The target is a PTS EIIA type-2 domain-containing protein from Enterobacterales.

Target sequence: MSIFSTEMIVLHLDARDKQDALMQLAKRIEAAGKLQVGGFDNFMLSLNKREEEFSTAVGYDYAIPHGKSDAVAVPAVAYAHLTQPILWDEEDEDWVENLFMIAVPAASAGDEHIKILTKLATAIMDDDFREHISQAKEPNQVIDIIEKFTS

Starting minibinder: QLSPEVEEEIDSFKPMFRVLRADLIRYSGDDDDDDDDEARRAFRKFRRLIQAEVEALILEDLQQ

The two are predicted to dock like this:
Amino acid sequence: MSIFSTEMIVLHLDARDKQDALMQLAKRIEAAGKLQVGGFDNFMLSLNKREEEFSTAVGYDYAIPHGKSDAVAVPAVAYAHLTQPILWDEEDEDWVENLFMIAVPAASAGDEHIKILTKLATAIMDDDFREHISQAKEPNQVIDIIEKFTS
Amino acid sequence: QLSPEVEEEIDSFKPMFRVLRADLIRYSGDDDDDDDDEARRAFRKFRRLIQAEVEALILEDLQQ
Repeated sequence: MSIFSTEMIVLHLDARDKQDALMQLAKRIEAAGKLQVGGFDNFMLSLNKREEEFSTAVGYDYAIPHGKSDAVAVPAVAYAHLTQPILWDEEDEDWVENLFMIAVPAASAGDEHIKILTKLATAIMDDDFREHISQAKEPNQVIDIIEKFTS
Repeated sequence: QLSPEVEEEIDSFKPMFRVLRADLIRYSGDDDDDDDDEARRAFRKFRRLIQAEVEALILEDLQQ
């Protein structure tokens, strides 16, 4: 089962700020049928609650916003390349251009989102992964790259 | 006290942290200082992210 789909890959996300980027990418997850009916606001709340603990920026202009919530029906990962850098963490001055958004159901195994987060962060630290992602021109290419580097 | 299932899940992450740390140690001996600093910063942020999620998992399990 793949937690990726092309409708959750946005190669040119034009967002005004962090909240706008989170909202637009979460809407892609909703449009792909991954949230419970009417779950969008609760999913957004889970994302924002997580970001308020401390920023999900992980360096290299990447962030990994994530939410574990009853609002999520099935596990999903979305990707966005932002058309301009967005300040993700004022304290550390982390600017991001790439987002991986992780959505997992609250009922999922307790570590499922941790496993996804770890695999993505490991890939992000690989120079080859970042180079391949920067060159991707279509959503299917992004999915192929992620699957290659996280397998 | 943690359930055996949660203990096994925490243990499953330890080898992955060792791989990430080894990669950063290998790169830290490189002459390209800017890449090493960014890798160390990324590793610290990643470690903080994962550690927080593991701690939340532990707290959730202890409340059962």

Nothing was measured: all structures and effects on binding are a model's predictions.

The first mutant combined K45S and L49E in the binder's second helix. K45 had lain against target V58 and formed salt bridges with D92 and D94, while L49 touched target F54, T56 and L117. Built from the starting design, which served as the first reference, the mutant was predicted to be by far the weaker binder. The model could not place it reliably on the target. Losing the salt bridges and putting a charge into a largely nonpolar site could each have been responsible.

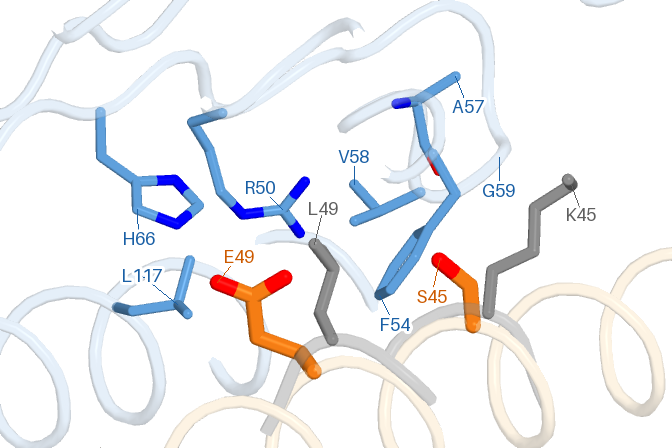
L49E and K45S, laid onto the reference pose near target F54, V58 and L117, with old side chains gray, new ones orange and target residues blue. Only one of the repeated predictions is pictured each time, with dashes for its possible hydrogen bonds; the description keeps to bonds found in a majority of the models.

L49M was paired with E60K, at a binder position that only grazed target K68. This mutant was expected to bind about as well as the reference and was not kept. M49 retained target T56 and L117 and exchanged F54 for V58 and H66, while K60 brushed A106. A flexible hydrophobic side chain seemed an acceptable substitute for leucine.

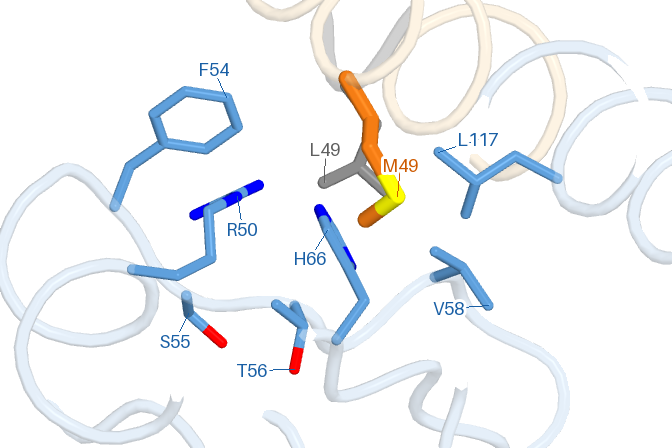
L49M among target F54, T56, V58, H66 and L117.

Binder R48 rested on target F54. On the prediction, R48K made binding no different, and arginine stayed. Lysine met the same ring, presumably because either residue offers a long aliphatic stem.

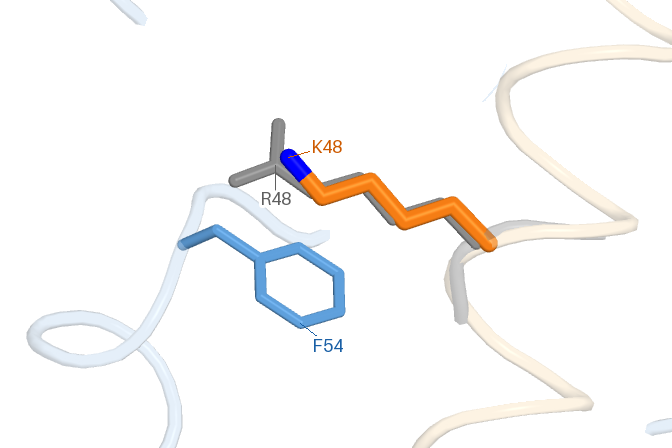
R48K beside target F54.

Y27R altered a first-helix residue with no lasting target contact. Predicted binding was essentially unaffected, and the reference stood. The arginine came only marginally within reach of target D127.

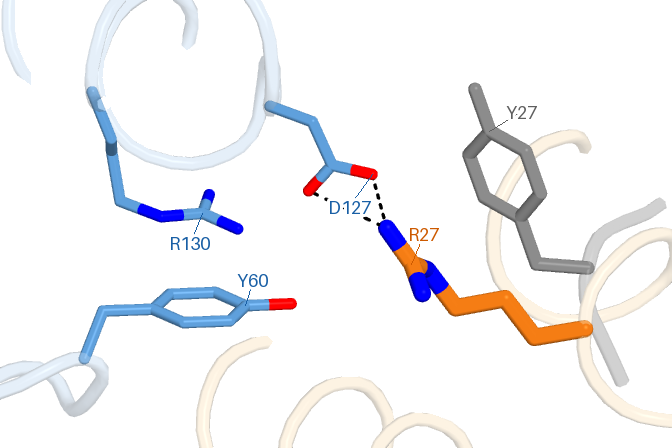
Y27R with target Y60, D127 and R130.

P15T, at a position without steady target contact, came together with L49I, at the leucine touching target F54, T56 and L117. The pair gave a stronger predicted binder, which became the reference. I49 kept F54 and T56 and reached target I64 in place of L117. Binder F46 also gained I64, and binder A42 gained target M125. The branched isoleucine may have fitted better, or removing proline may have steadied the first helix; the two effects were not separated.

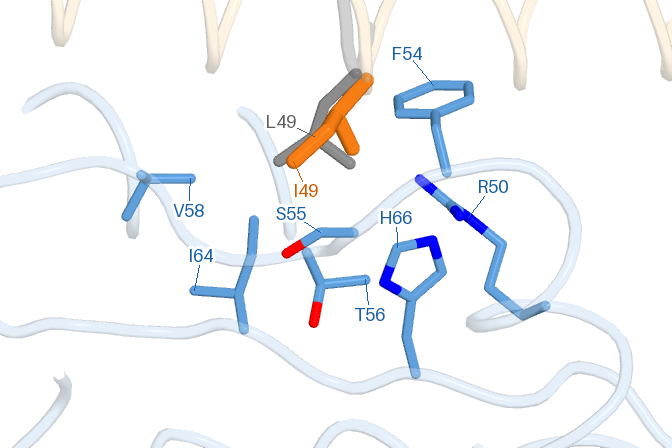
L49I among target F54, T56, V58 and I64.

E53D shortened a binder residue that formed a salt bridge with target R50, hydrogen-bonded to H66 and touched L117. The mutant performed worse than the reference in the model and was dropped. Aspartate preserved both polar interactions but lay against H113 instead of L117. The extra methylene of glutamate probably let it reach its partners while also covering nonpolar surface.

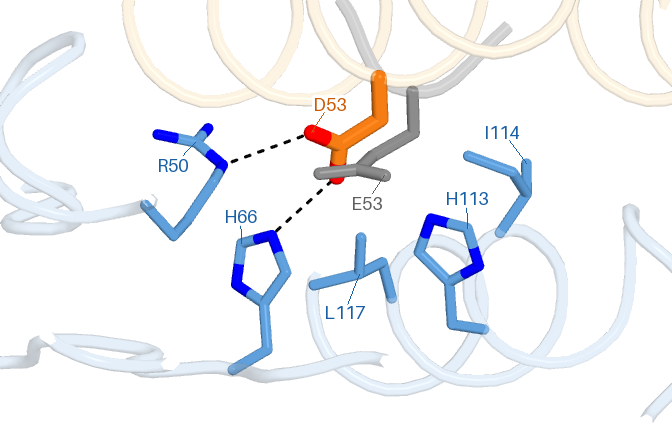
E53D with target R50, H66, H113 and L117.

I49N placed an amide where isoleucine had met target F54, T56 and I64. The mutant was computed to be much the weaker binder and was discarded. No dependable binding mode emerged. Asparagine is close to isoleucine in size, so polarity was the likely cause, consistent with the earlier mutant carrying glutamate here.

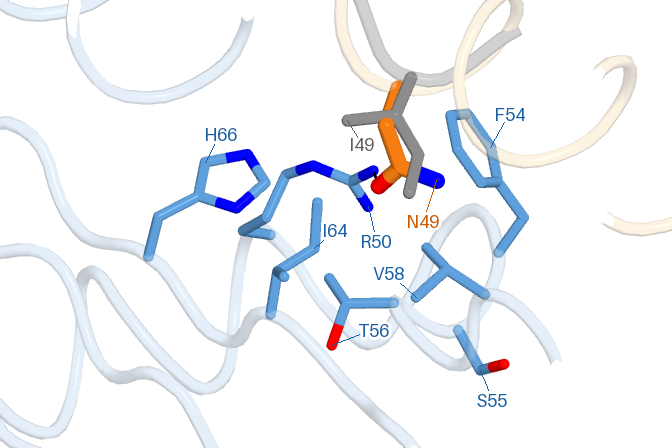
I49N near target F54, T56 and I64.

M16W enlarged a first-helix residue that lay against target T118. This mutant was expected to bind more avidly than the reference and replaced it. Tryptophan covered T118 and A121 and hydrogen-bonded to T122, while binder E9 gained a hydrogen bond to the backbone of target I114. The indole apparently suited a helical surface offering both small nonpolar groups and a hydroxyl.

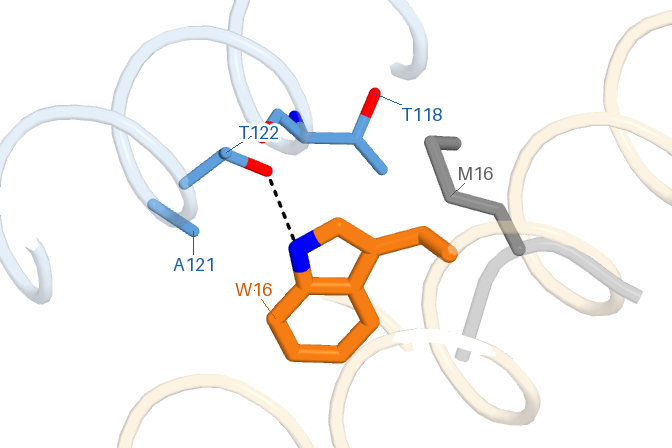
W16, introduced by M16W, against target T118, A121 and T122.

Y27R was then tried on the new reference, where the tyrosine still had no steady partner. On this prediction it made binding stronger, and it was carried forward. R27 only skimmed target M125, and binder E5 picked up target A109. These contacts did not explain the gain, nor why the same mutation had been neutral before.

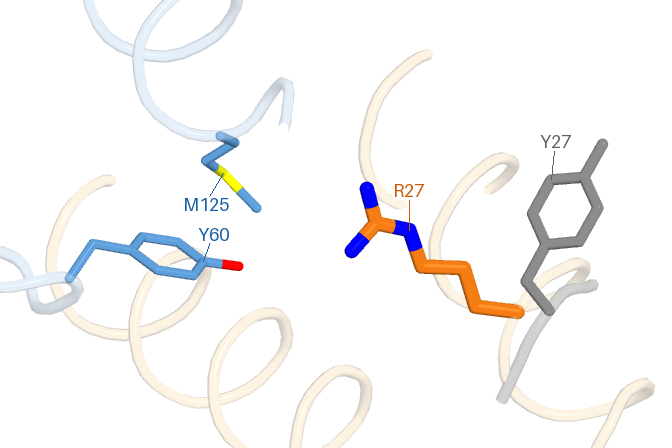
Y27R near target Y60 and M125.

R48K was also examined again, with the arginine still on target F54. Modelled binding was unaffected, and the mutation was not adopted. Lysine again kept the contact, suggesting that the guanidinium group was dispensable.

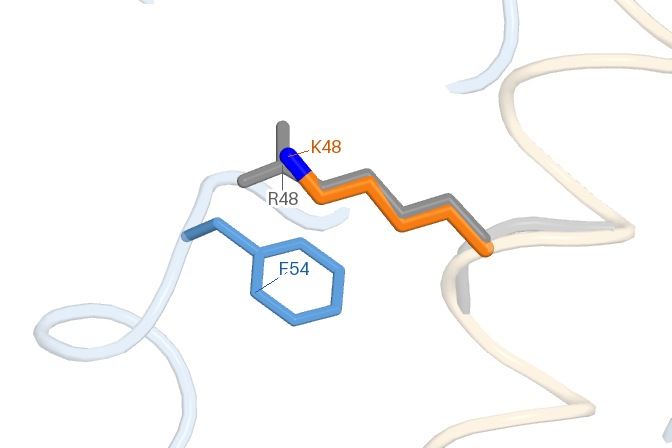
R48K next to target F54.

F46I replaced a binder ring surrounded by target V58, I64, A121, I124 and M125. The swap left a weaker predicted binder and was rejected. Isoleucine held V58, A121 and M125 but missed I64 and I124, and binder E8 lost its salt bridge to target K115. Hydrophobicity alone seemed insufficient in a pocket that called for the reach of phenylalanine.

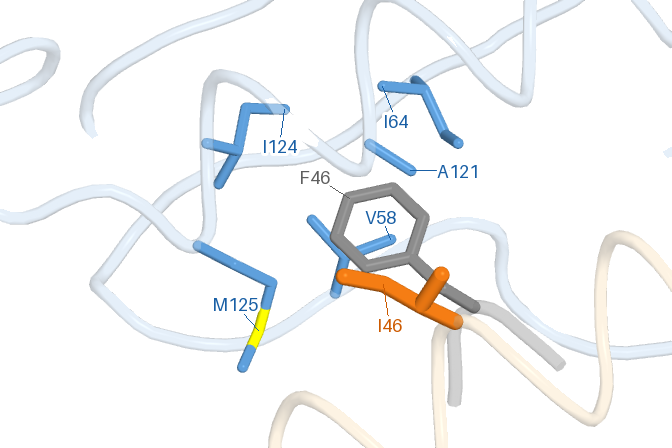
F46I among target V58, I64, A121, I124 and M125.

E38R reversed the charge of a binder residue that leaned on target Y60 and hydrogen-bonded to its backbone. In the model the mutant performed on par with the reference, which was retained. Arginine gave up the hydrogen bond but still met Y60, so neither that bond nor the sign of the charge appeared critical.

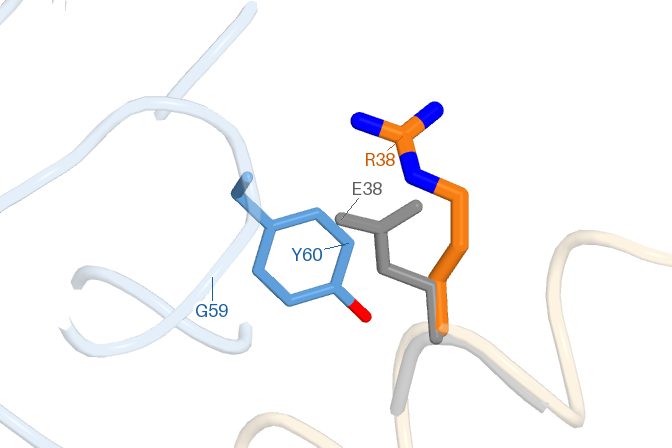
E38R beside target G59 and Y60.

D32R changed a residue in the binder's loop that had no persistent target contact. The mutant was predicted to be neither stronger nor weaker and was set aside. Arginine found no partner either, the likely reason that the reversal mattered so little.

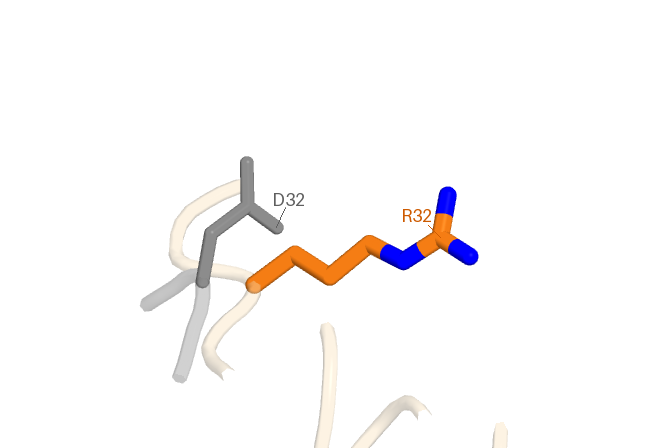
D32R, with no target residue close enough to be drawn.

The next mutant joined R48K, at the contact with target F54, to I50T, at a binder residue seated on target L117 and T118. It was expected to bind far less avidly than the reference and was not kept. K48 still met F54, but T50 made only glancing contact with L117 and T118. Since R48K alone had been neutral on this reference, the loss pointed to I50T, whose smaller, more polar side chain probably left the target helix poorly covered.

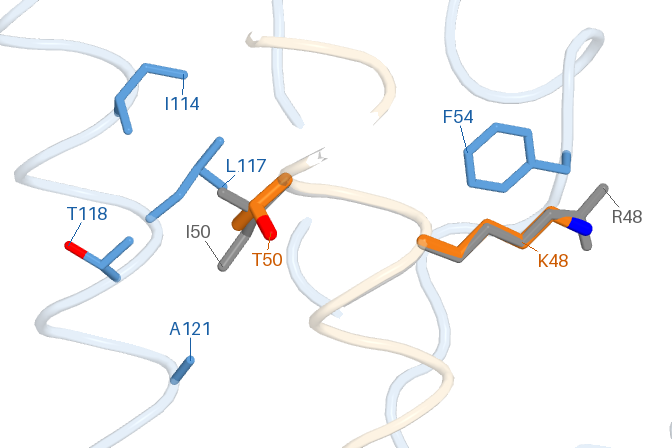
I50T and R48K with target F54, I114, L117 and T118.

S12I, E38R, K45R and E60F were introduced together. In the reference, binder S12 touched target K115, and E38 engaged target Y60. Binder K45 contacted target V58, D92 and D94, and E60 formed a salt bridge with target K68. The combination was predicted to make binding stronger and became the reference. I12 spanned K115 and T118, R38 stayed on Y60, R45 preserved the lysine's contacts, and F60 settled against target A107. Added nonpolar contact may have outweighed the lost salt bridges of binder E60 and E8. E38R alone had been neutral, but no single mutation could be credited.

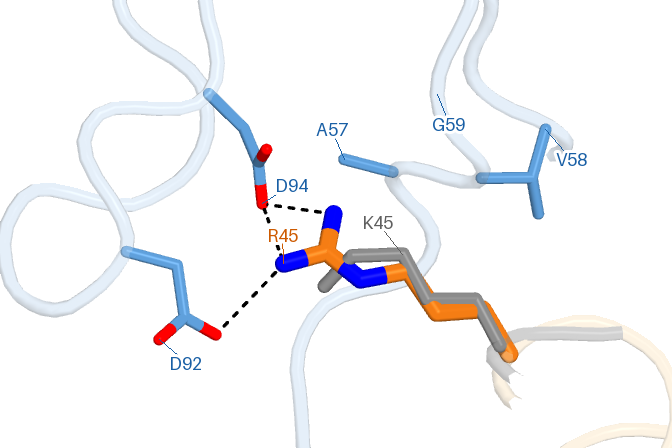
K45R with target V58, D92 and D94.

L57F enlarged a binder residue in only fleeting contact with target K68, A109 and I114. Predicted binding was greatly diminished, and leucine was retained. The ring pressed against target G110, binder E9 lost its hydrogen bond to the backbone of target I114, and binder E53 gained a salt bridge to K68 while losing its packing against H66. The bulkier residue may have crowded the target loop and displaced neighboring contacts.

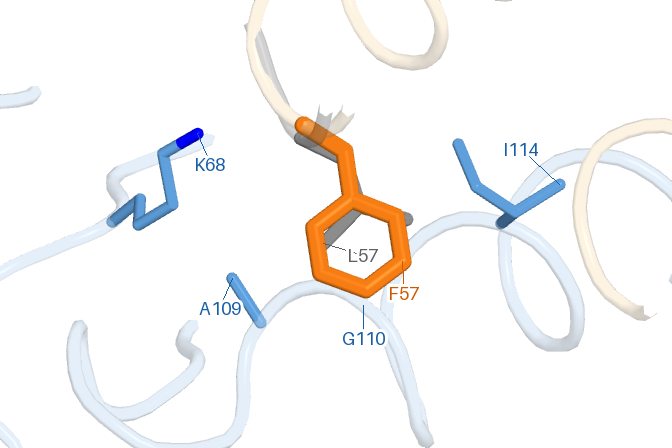
L57F near target K68, A109, G110 and I114.

F13V shrank a binder residue that lightly touched target I114 and T118. The swap left a much weaker predicted binder and was rejected. Valine made the same faint contacts, but both binder I50 and the E9 hydrogen bond lost their hold on target I114. Direct contacts at position 13 did not account for the drop; phenylalanine may have braced the binder's helices and positioned those neighbors.

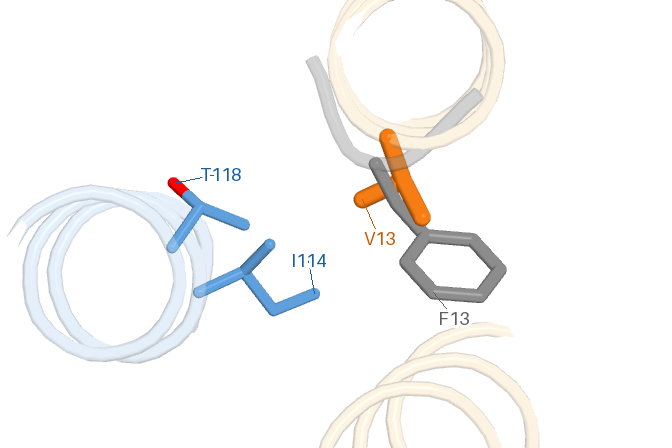
F13V near target I114 and T118.

The best design overall carried S12I, P15T, M16W, Y27R, E38R, K45R, L49I and E60F. It was predicted to bind far better than the starting design, with a confidently modelled interface.

Final sequence: QLSPEVEEEIDIFKTWFRVLRADLIRRSGDDDDDDDDRARRAFRRFRRIIQAEVEALILFDLQQ

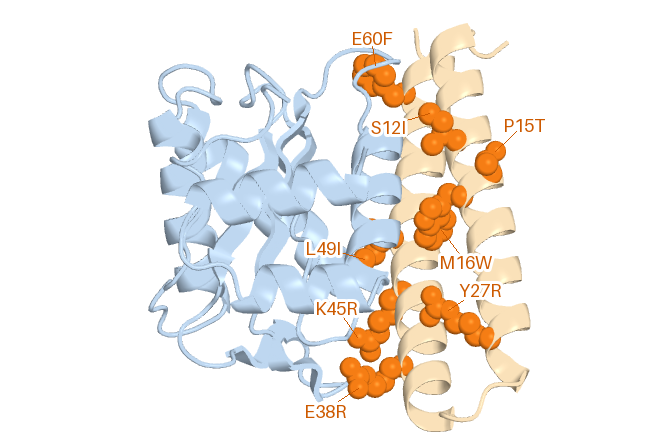
The final complex, with the target pale blue, the binder pale orange and the side chains that differ from the start as orange spheres.

For this target, the predictions favored a hydrophobic center on the binder's second helix. They preferred phenylalanine at 46, reaching target I64 and I124; a nonpolar residue at 49, against F54 and T56, with isoleucine in the best design; and isoleucine at 50, over L117 and T118. On the first helix they favored tryptophan at 16, against target T118, A121 and T122, and phenylalanine at 13, probably as a support. Among the charged residues, glutamate was preferred to aspartate at 53, facing target R50 and H66. Every improved design kept a basic residue at 45 opposite target D92 and D94, although its contribution was never isolated. Arginine at 27 helped in only one background, while positions 32, 38 and 48 tolerated the changes tried. The predictions argued against polar residues at 49 or 50, smaller side chains at 13, 46 or 53, and an aromatic ring in place of leucine at 57.